# Side-chain changes in a minibinder against a conserved Methanothermobacter protein

The target was a conserved protein from Methanothermobacter, or possibly one domain of it.

Target sequence: MLSDDKAALYVTGDSLSERALENLMDVIDDRVELEVVNVLEKPWLARERGIIAIPTLERLNPGPERRVIGDLSDADALRRFLGI

Starting binder sequence: SIPEEFDEVSLEEVFEVLKTTAKALPAIIGPPKKLADEVVKKLEKIYKERPDISPEELIKEFIKLLEELVKKLKDEEQKKWLKQIINLFKEELN

Folding the sequences together gives this model.
């Protein structure tokens, strides 16, 4: 139980981003605090955080920080990435 | 294994990610939309004409398109940010 598990998903509201969010929500539970960042609304966050591809899932906690891209359709890989 | 490796991502998914990324460049970095649309159109042409292209090779082509975009930009801050994006893509391929 990591009470501070945190991740961010960087999206634009396109269909690929919608699929990524749906797949992520199917996998995570209440142990992961998810921030959804629309980079069209908050472009400075993408620049400041070095986000280069859309969609990107960033694991913020626990460290080290890691990133994956795409629609997150492989649930087993996603669970391994998140440690859940 | 590193979750950022492209060998777990299909060619179609890589194409969609690169296209979505290119469309977002005007908002993130600020190049004119017309120039970003040219990158999208060239990427689409490559994808259509080389259906057997590997995900890694498609990313290399995308990097070349971004390098061409750098040459067309006049704003030095936009060039700086775009070069940083290019370097990050190159690091993902190593």

All structures and binding outcomes described here were predicted by computation, and none was measured.

## Design 1: Val17Phe

Predicted affinity after Val17Phe stood below that of the starting binder, which served as the baseline. Val17, in the binder's first helix, had rested against target Leu16. With phenylalanine there, the binder could not be placed reliably on the target. The aromatic ring may have been too large for the space, and valine was kept.

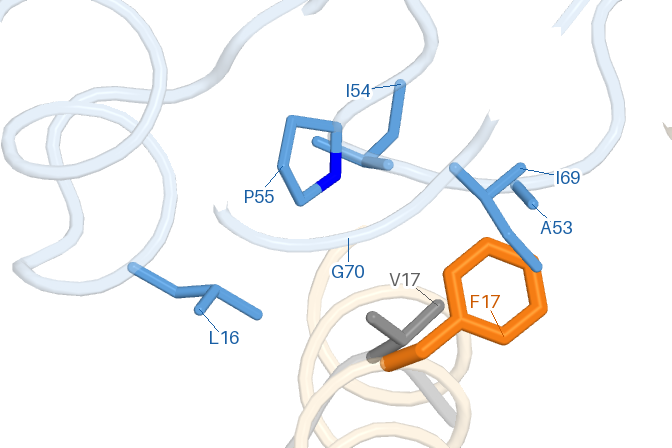
Val17Phe is shown with the old side chain in gray, the new one in orange and target residues, including Leu16, Ile54 and Ile69, in blue. The close-ups each come from a single predicted structure, whose polar contacts are dashed; only those that persist from model to model count as bonds in the text.

## Design 2: Val17Leu

The Val17Leu variant's computed affinity for the target decreased. Leucine is hydrophobic like valine and only one carbon larger, yet it too left the binding arrangement uncertain. This suggested that the site beside target Leu16 was sensitive to size and shape, since leucine branches farther from the backbone. The baseline was unchanged.

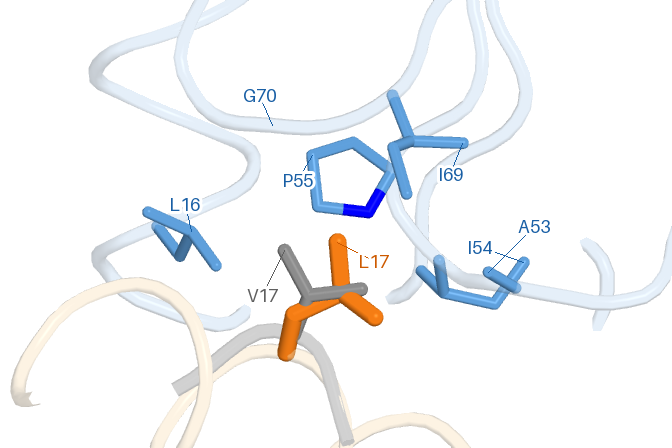
Val17Leu is shown among target Leu16, Ala53, Ile54 and Ile69.

## Design 3: Glu16Asn

In the Glu16Asn variant, modelled recognition of the target was intact. Glu16, in the binder's first helix, had formed a salt bridge with target Arg19, whereas the shorter, neutral asparagine lay against target Leu16. Either the new contact made up for the ion pair or neither contributed much. The mutation was not carried forward.

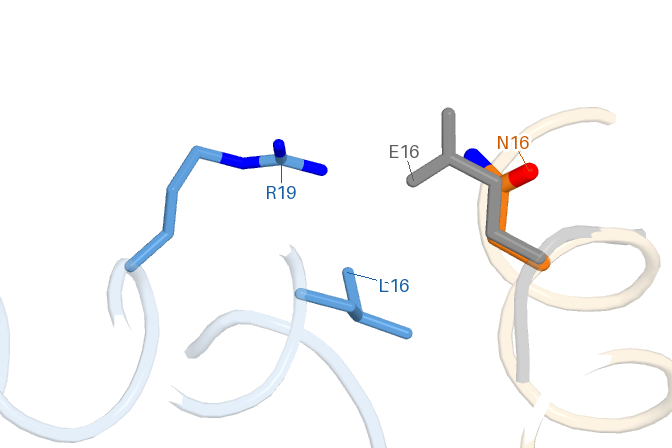
Glu16Asn is shown beside target Leu16 and Arg19.

## Design 4: Thr21Ile

After Thr21Ile, predicted affinity fell far below that of the baseline. Thr21, in the binder's first helix, had touched target Ala53 and formed a hydrogen bond with the backbone of target Ile54. Isoleucine has an ethyl group in place of the hydroxyl, so it probably both crowded the site and left a backbone group without a partner. No dependable complex emerged to confirm this, and threonine stayed.

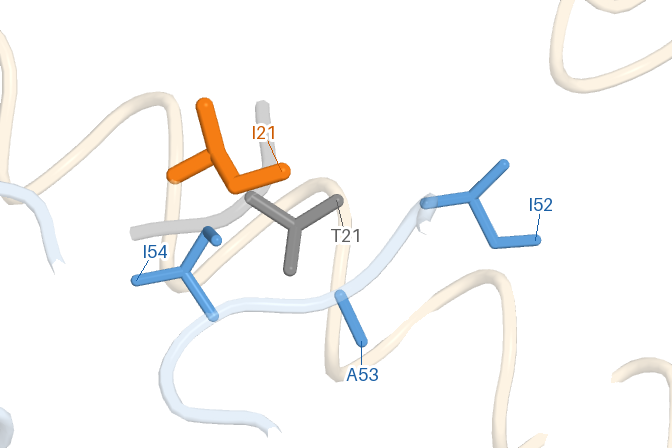
Thr21Ile is shown with target Ile52, Ala53 and Ile54.

## Design 5: Glu4Thr

The Glu4Thr variant's predicted affinity for the target increased. On the binder's strand, Glu4 had only grazed target Arg66, Arg67 and Val68, and threonine made similarly faint contact with target Arg67 and Ile69. These contacts did not explain the gain, although threonine's preference for extended backbones may have helped in this sequence. The variant became the baseline.

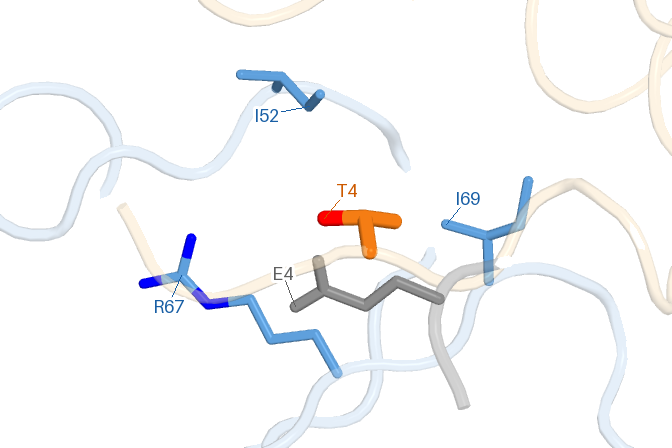
Glu4Thr is shown near target Ile52, Arg67 and Ile69, with the old binder superimposed on the new pose.

## Design 6: Asp7Gly

With Asp7Gly, computed recognition of the target was better. Asp7, in the loop after the binder's strand, had made no lasting contact, but glycine formed a backbone-to-backbone hydrogen bond with target Ile69. Binder Glu5 gained the same kind of bond to Ile69, and binder Thr4 settled against that residue. Elsewhere, binder Glu16 met target Leu16, while binder Leu88 lost contact with target Gly50.

Glycine can adopt backbone angles that are costly for other residues, which plausibly let the binder pair further along the target's strand. The mutation was carried forward.

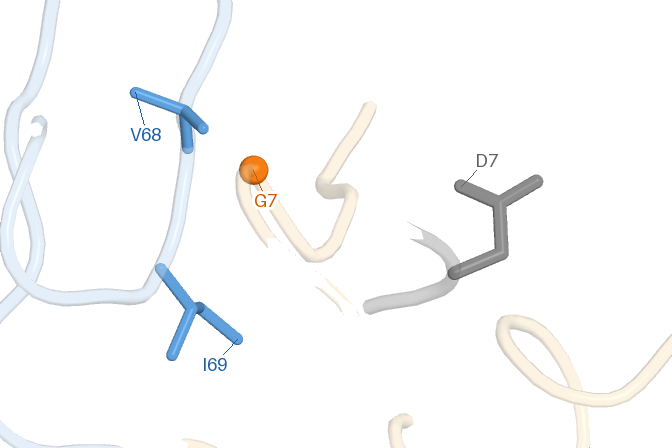
Asp7Gly is shown beside target Val68 and Ile69, with the old binder overlaid on the new pose.

## Design 7: Glu8Asn

Expected affinity after Glu8Asn stood above that of the baseline. In the same binder loop, Glu8 had brushed target Ser73, and asparagine lightly touched both Ser73 and target Ile69. Binder Glu13 also regained packing against target Asp71, a contact seen in the starting complex. Removing a negative charge may have eased the approach to that acidic residue. Asn8 joined the baseline.

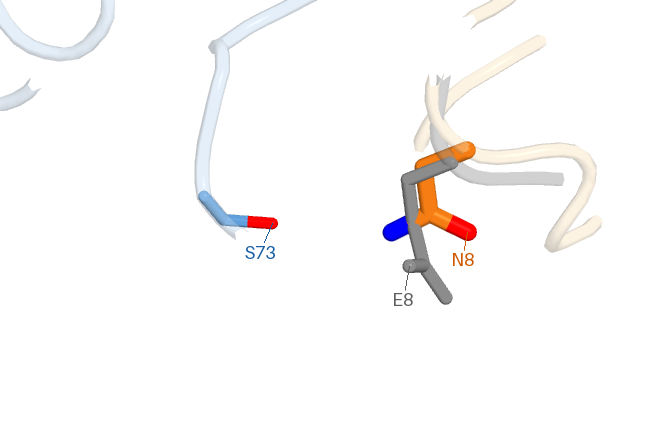
Glu8Asn is shown next to target Ser73.

## Design 8: Val17Phe

On the updated baseline, the Val17Phe variant's predicted affinity decreased sharply. Binder Val17 now nestled against both Leu16 and Ile69 of the target, and the ring again left the complex without a trustworthy arrangement. The changes to the strand and loop had apparently made no room for a large side chain here. Valine was retained.

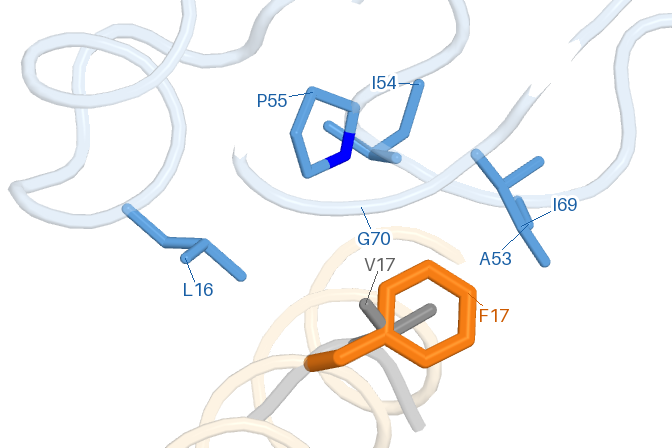
Val17Phe is shown amid target Leu16, Ile54, Pro55 and Ile69.

## Design 9: Val17Thr

In the Val17Thr variant, modelled recognition of the target was poorer. Where valine had packed against target Leu16 and Ile69, threonine only skimmed those residues and target Ile54 and Gly70. Binder Trp81 also lost contact with target Gly50.

Threonine has nearly the shape of valine but exchanges a methyl group for a hydroxyl. Taken with the leucine and phenylalanine variants, this implied that the position needed a side chain both compact and nonpolar. The baseline kept Val17.

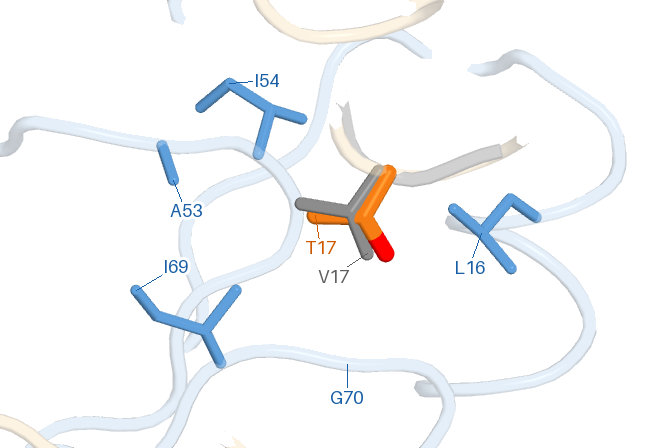
Val17Thr is shown with target Leu16, Ile54, Ile69 and Gly70.

## Design 10: Glu92Ile

Computed affinity after Glu92Ile rose above that of the baseline. Glu92, in the binder's fourth helix, had no persistent partner on the target, and isoleucine just reached target Ile69. So light a contact could not readily explain the result, though a hydrocarbon side chain may have been a better neighbor than a carboxylate for this nonpolar surface. The mutation was adopted.

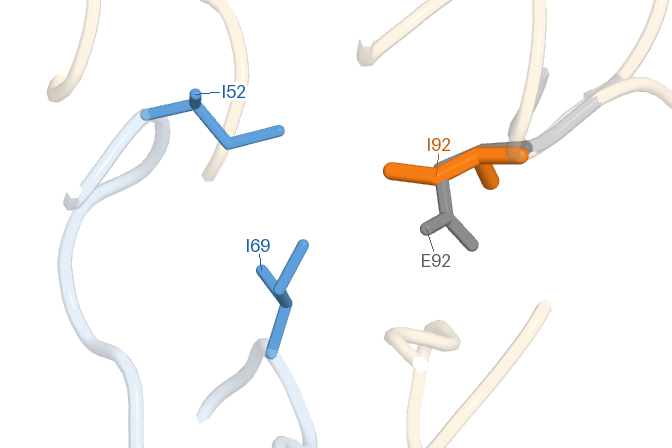
Glu92Ile is shown near target Ile52 and Ile69.

## Design 11: Pro3Arg

The Pro3Arg variant's predicted affinity for the target was maintained. Pro3, just before the binder's strand, shared a main-chain hydrogen bond with target Arg67, and arginine preserved it. The new positive charge lay close to target Arg66 without evident cost, perhaps because the backbone bond mattered more than the side chain. Proline remained in the baseline.

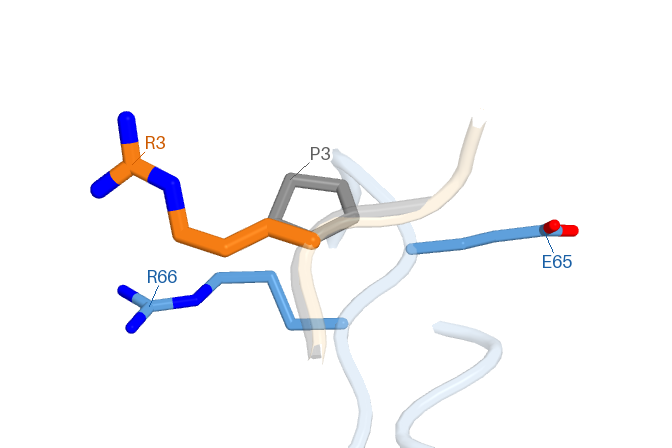
Pro3Arg is shown beside target Glu65 and Arg66.

## Design 12: Thr20Ile

Recognition of the target was predicted to be intact in the Thr20Ile variant. Thr20, in the binder's first helix, had hydrogen-bonded to target Asp14 and leaned on target Ile54. Isoleucine gave up the bond but packed against both residues. Binder Phe89 gained contact with target Ile52, while binder Glu16 and Val17 parted from target Leu16.

The gains and losses seemed to cancel, and the mutation was set aside. The same substitution had been very costly at binder position 21, where threonine bonded to the target's backbone.

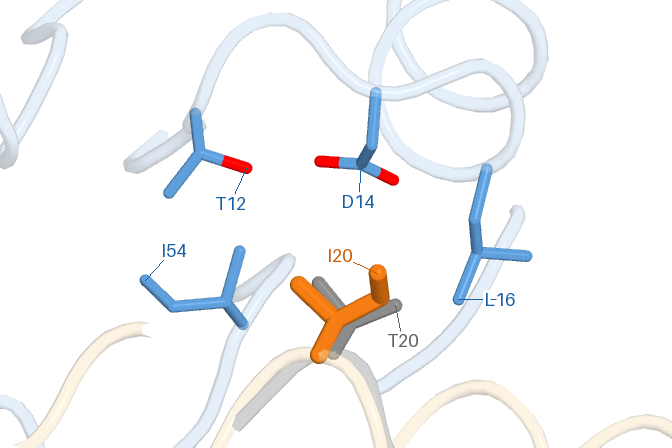
Thr20Ile is shown with target Thr12, Asp14, Leu16 and Ile54.

## Design 13: Leu88Gly

Modelled affinity after Leu88Gly stood above that of the baseline. Leu88, in the binder's fourth helix, had pressed against target Ile52. Glycine scarcely reached that residue, but the neighboring binder Phe89 now packed against it. Glycine usually destabilizes a helix, so the benefit may have come from clearing space for the aromatic ring to meet the target. Gly88 was carried forward.

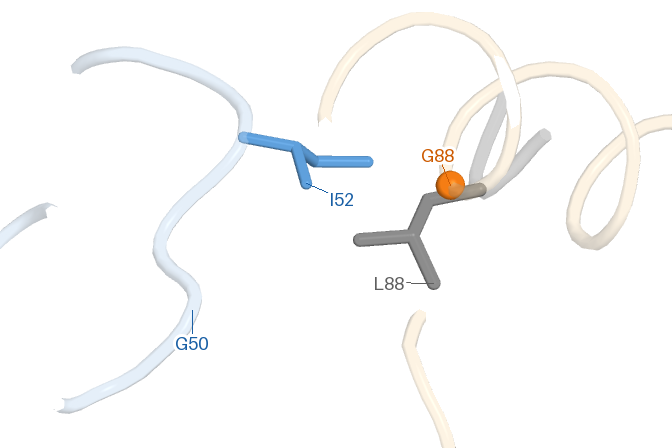
Leu88Gly is shown next to target Gly50 and Ile52.

## Design 14: Pro3Gln

The Pro3Gln variant's computed affinity for the target held steady. Glutamine kept the main-chain hydrogen bond to target Arg67 and added packing against target Arg66, with no clear benefit. As with arginine, binder position 3 appeared to contribute mainly through its backbone. The baseline did not change.

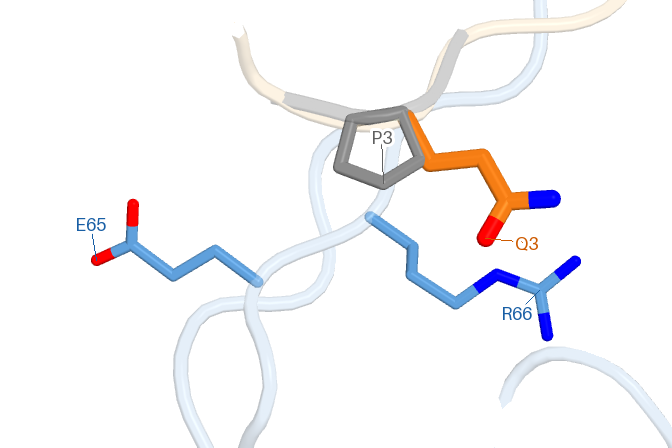
Pro3Gln is shown alongside target Glu65 and Arg66.

## Design 15: Ile28Val

In the Ile28Val variant, predicted recognition of the target was preserved. Ile28, in the binder's first helix, had contacted target Val39 and Ala46 while its backbone hydrogen-bonded to target Arg47. Valine, one carbon smaller, no longer reached Ala46 but kept the other interactions, suggesting that this contact was dispensable. Isoleucine stayed.

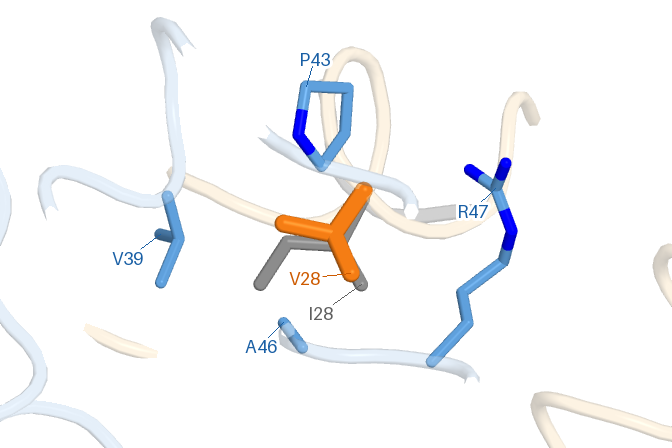
Ile28Val is shown among target Val39, Pro43, Ala46 and Arg47.

## Design 16: Glu16Asn

Expected affinity after Glu16Asn again stood level with that of the baseline. This time binder Glu16 already lay against target Leu16, and asparagine did the same. Neither the charge nor the extra length of glutamate seemed to matter in either setting. The mutation was not adopted.

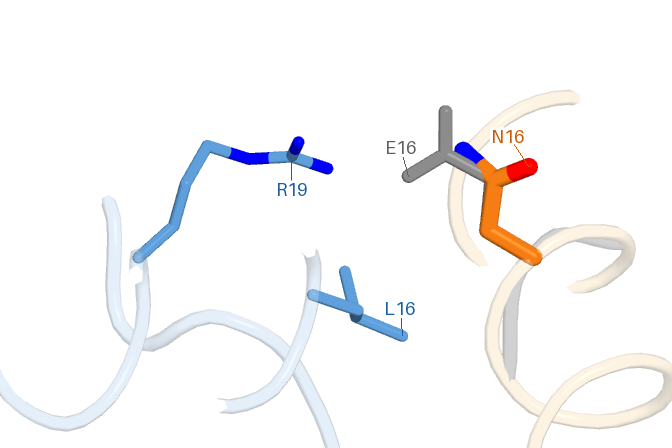
Glu16Asn is shown with target Leu16 and Arg19.

## Design 17: Glu5Gln

The Glu5Gln variant's modelled affinity for the target was maintained. Glu5, on the binder's strand, had made a salt bridge with target Arg66 and backbone hydrogen bonds with target Arg67 and Ile69. Glutamine, similar in size but neutral, lost the ion pair and kept the backbone pairing. Surface salt bridges compete with water and often add little, as seemed true here. Glutamate was retained.

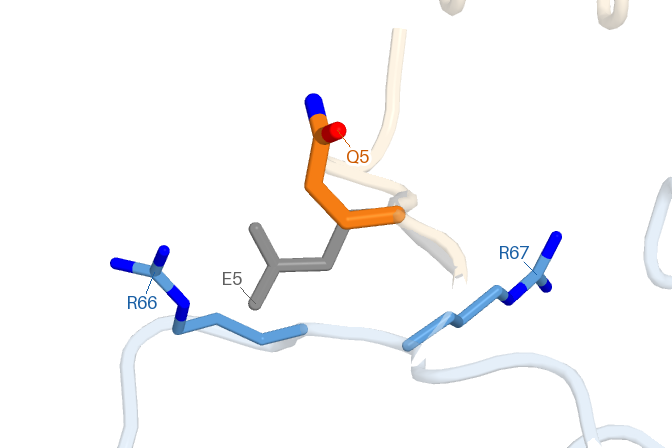
Glu5Gln is shown beside target Arg66 and Arg67.

## Design 18: Thr4Glu

With Thr4Glu, which restored the starting residue, computed recognition of the target was intact. Binder Thr4 had packed against target Arg67 and Ile69, and glutamate kept these contacts while also reaching target Ile52. Threonine's earlier advantage therefore appeared to depend on context, perhaps fading once Gly7 had extended the strand pairing. The baseline kept Thr4.

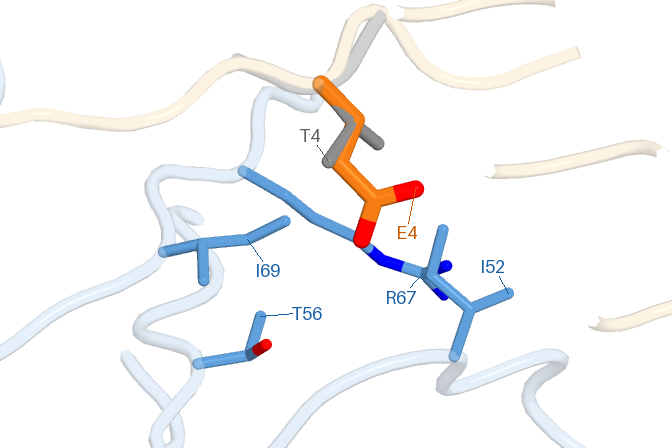
Thr4Glu is shown with target Ile52, Thr56, Arg67 and Ile69.

## Design 19: Glu5Val

Predicted affinity after Glu5Val stood level with that of the baseline. Like glutamine, valine gave up the salt bridge to target Arg66 and preserved the backbone bonds to target Arg67 and Ile69. Charged, neutral polar and hydrophobic residues thus fared alike, pointing to the main chain as the working part of binder position 5. The mutation was not carried forward.

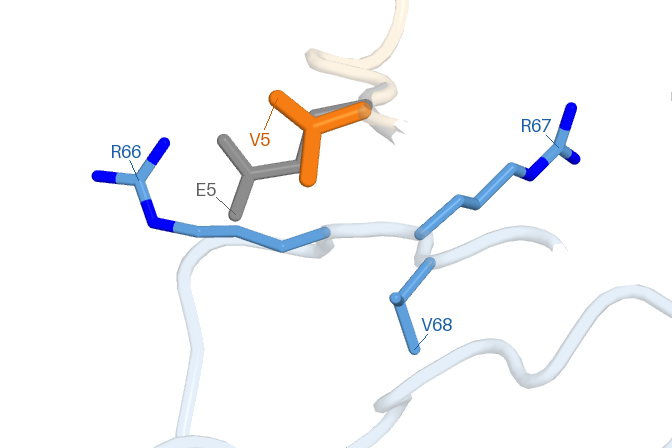
Glu5Val is shown next to target Arg66, Arg67 and Val68.

## The final design

The best design overall was design 13, which combined Glu4Thr, Asp7Gly, Glu8Asn, Leu88Gly and Glu92Ile. Its predicted affinity stood far above that of the starting binder, and its interface was modelled with confidence.

Final binder sequence: SIPTEFGNVSLEEVFEVLKTTAKALPAIIGPPKKLADEVVKKLEKIYKERPDISPEELIKEFIKLLEELVKKLKDEEQKKWLKQIINGFKEILN

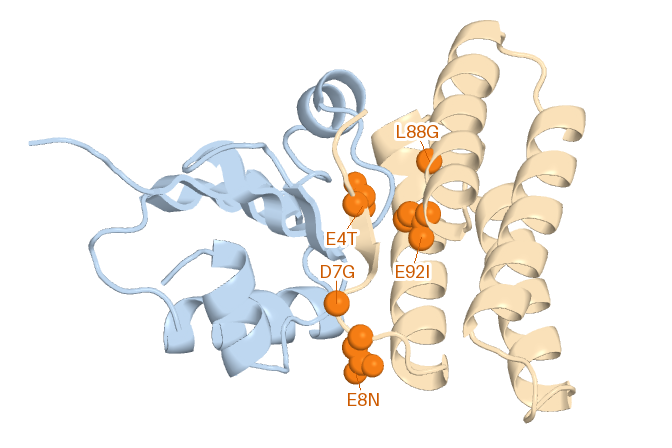
The whole final complex is shown with the target in pale blue, the binder in pale orange and the side chains that differ from the start as orange spheres.

## What this target wants from a binder

The predictions favored a binder that paired its backbone with target Arg67 and Ile69 through positions 3, 5 and 7. Glycine at binder position 7 and asparagine at 8 were preferred to the original acidic residues. With that pairing in place, positions 3 to 5 tolerated every substitution tried, and the salt bridge to target Arg66 was dispensable.

In the binder's first helix, the predictions favored compact, nonpolar valine at position 17, against target Leu16 and Ile69, and threonine at 21, hydrogen-bonded to the backbone of target Ile54. The changes to avoid were added bulk or polarity at 17 and a larger hydrophobic residue in place of Thr21. Other binder positions were more forgiving: 16 accepted glutamate or asparagine, 20 threonine or isoleucine, and 28 isoleucine or valine.

In the fourth helix, binder Ile85 and Phe89 covered target Ile52, and binder Trp81 lay against target Arg47, although none of these was varied. Beside them, the predictions favored glycine over leucine at position 88 and isoleucine over glutamate at 92, suggesting that this hydrophobic patch was best met without excess bulk or nearby negative charge.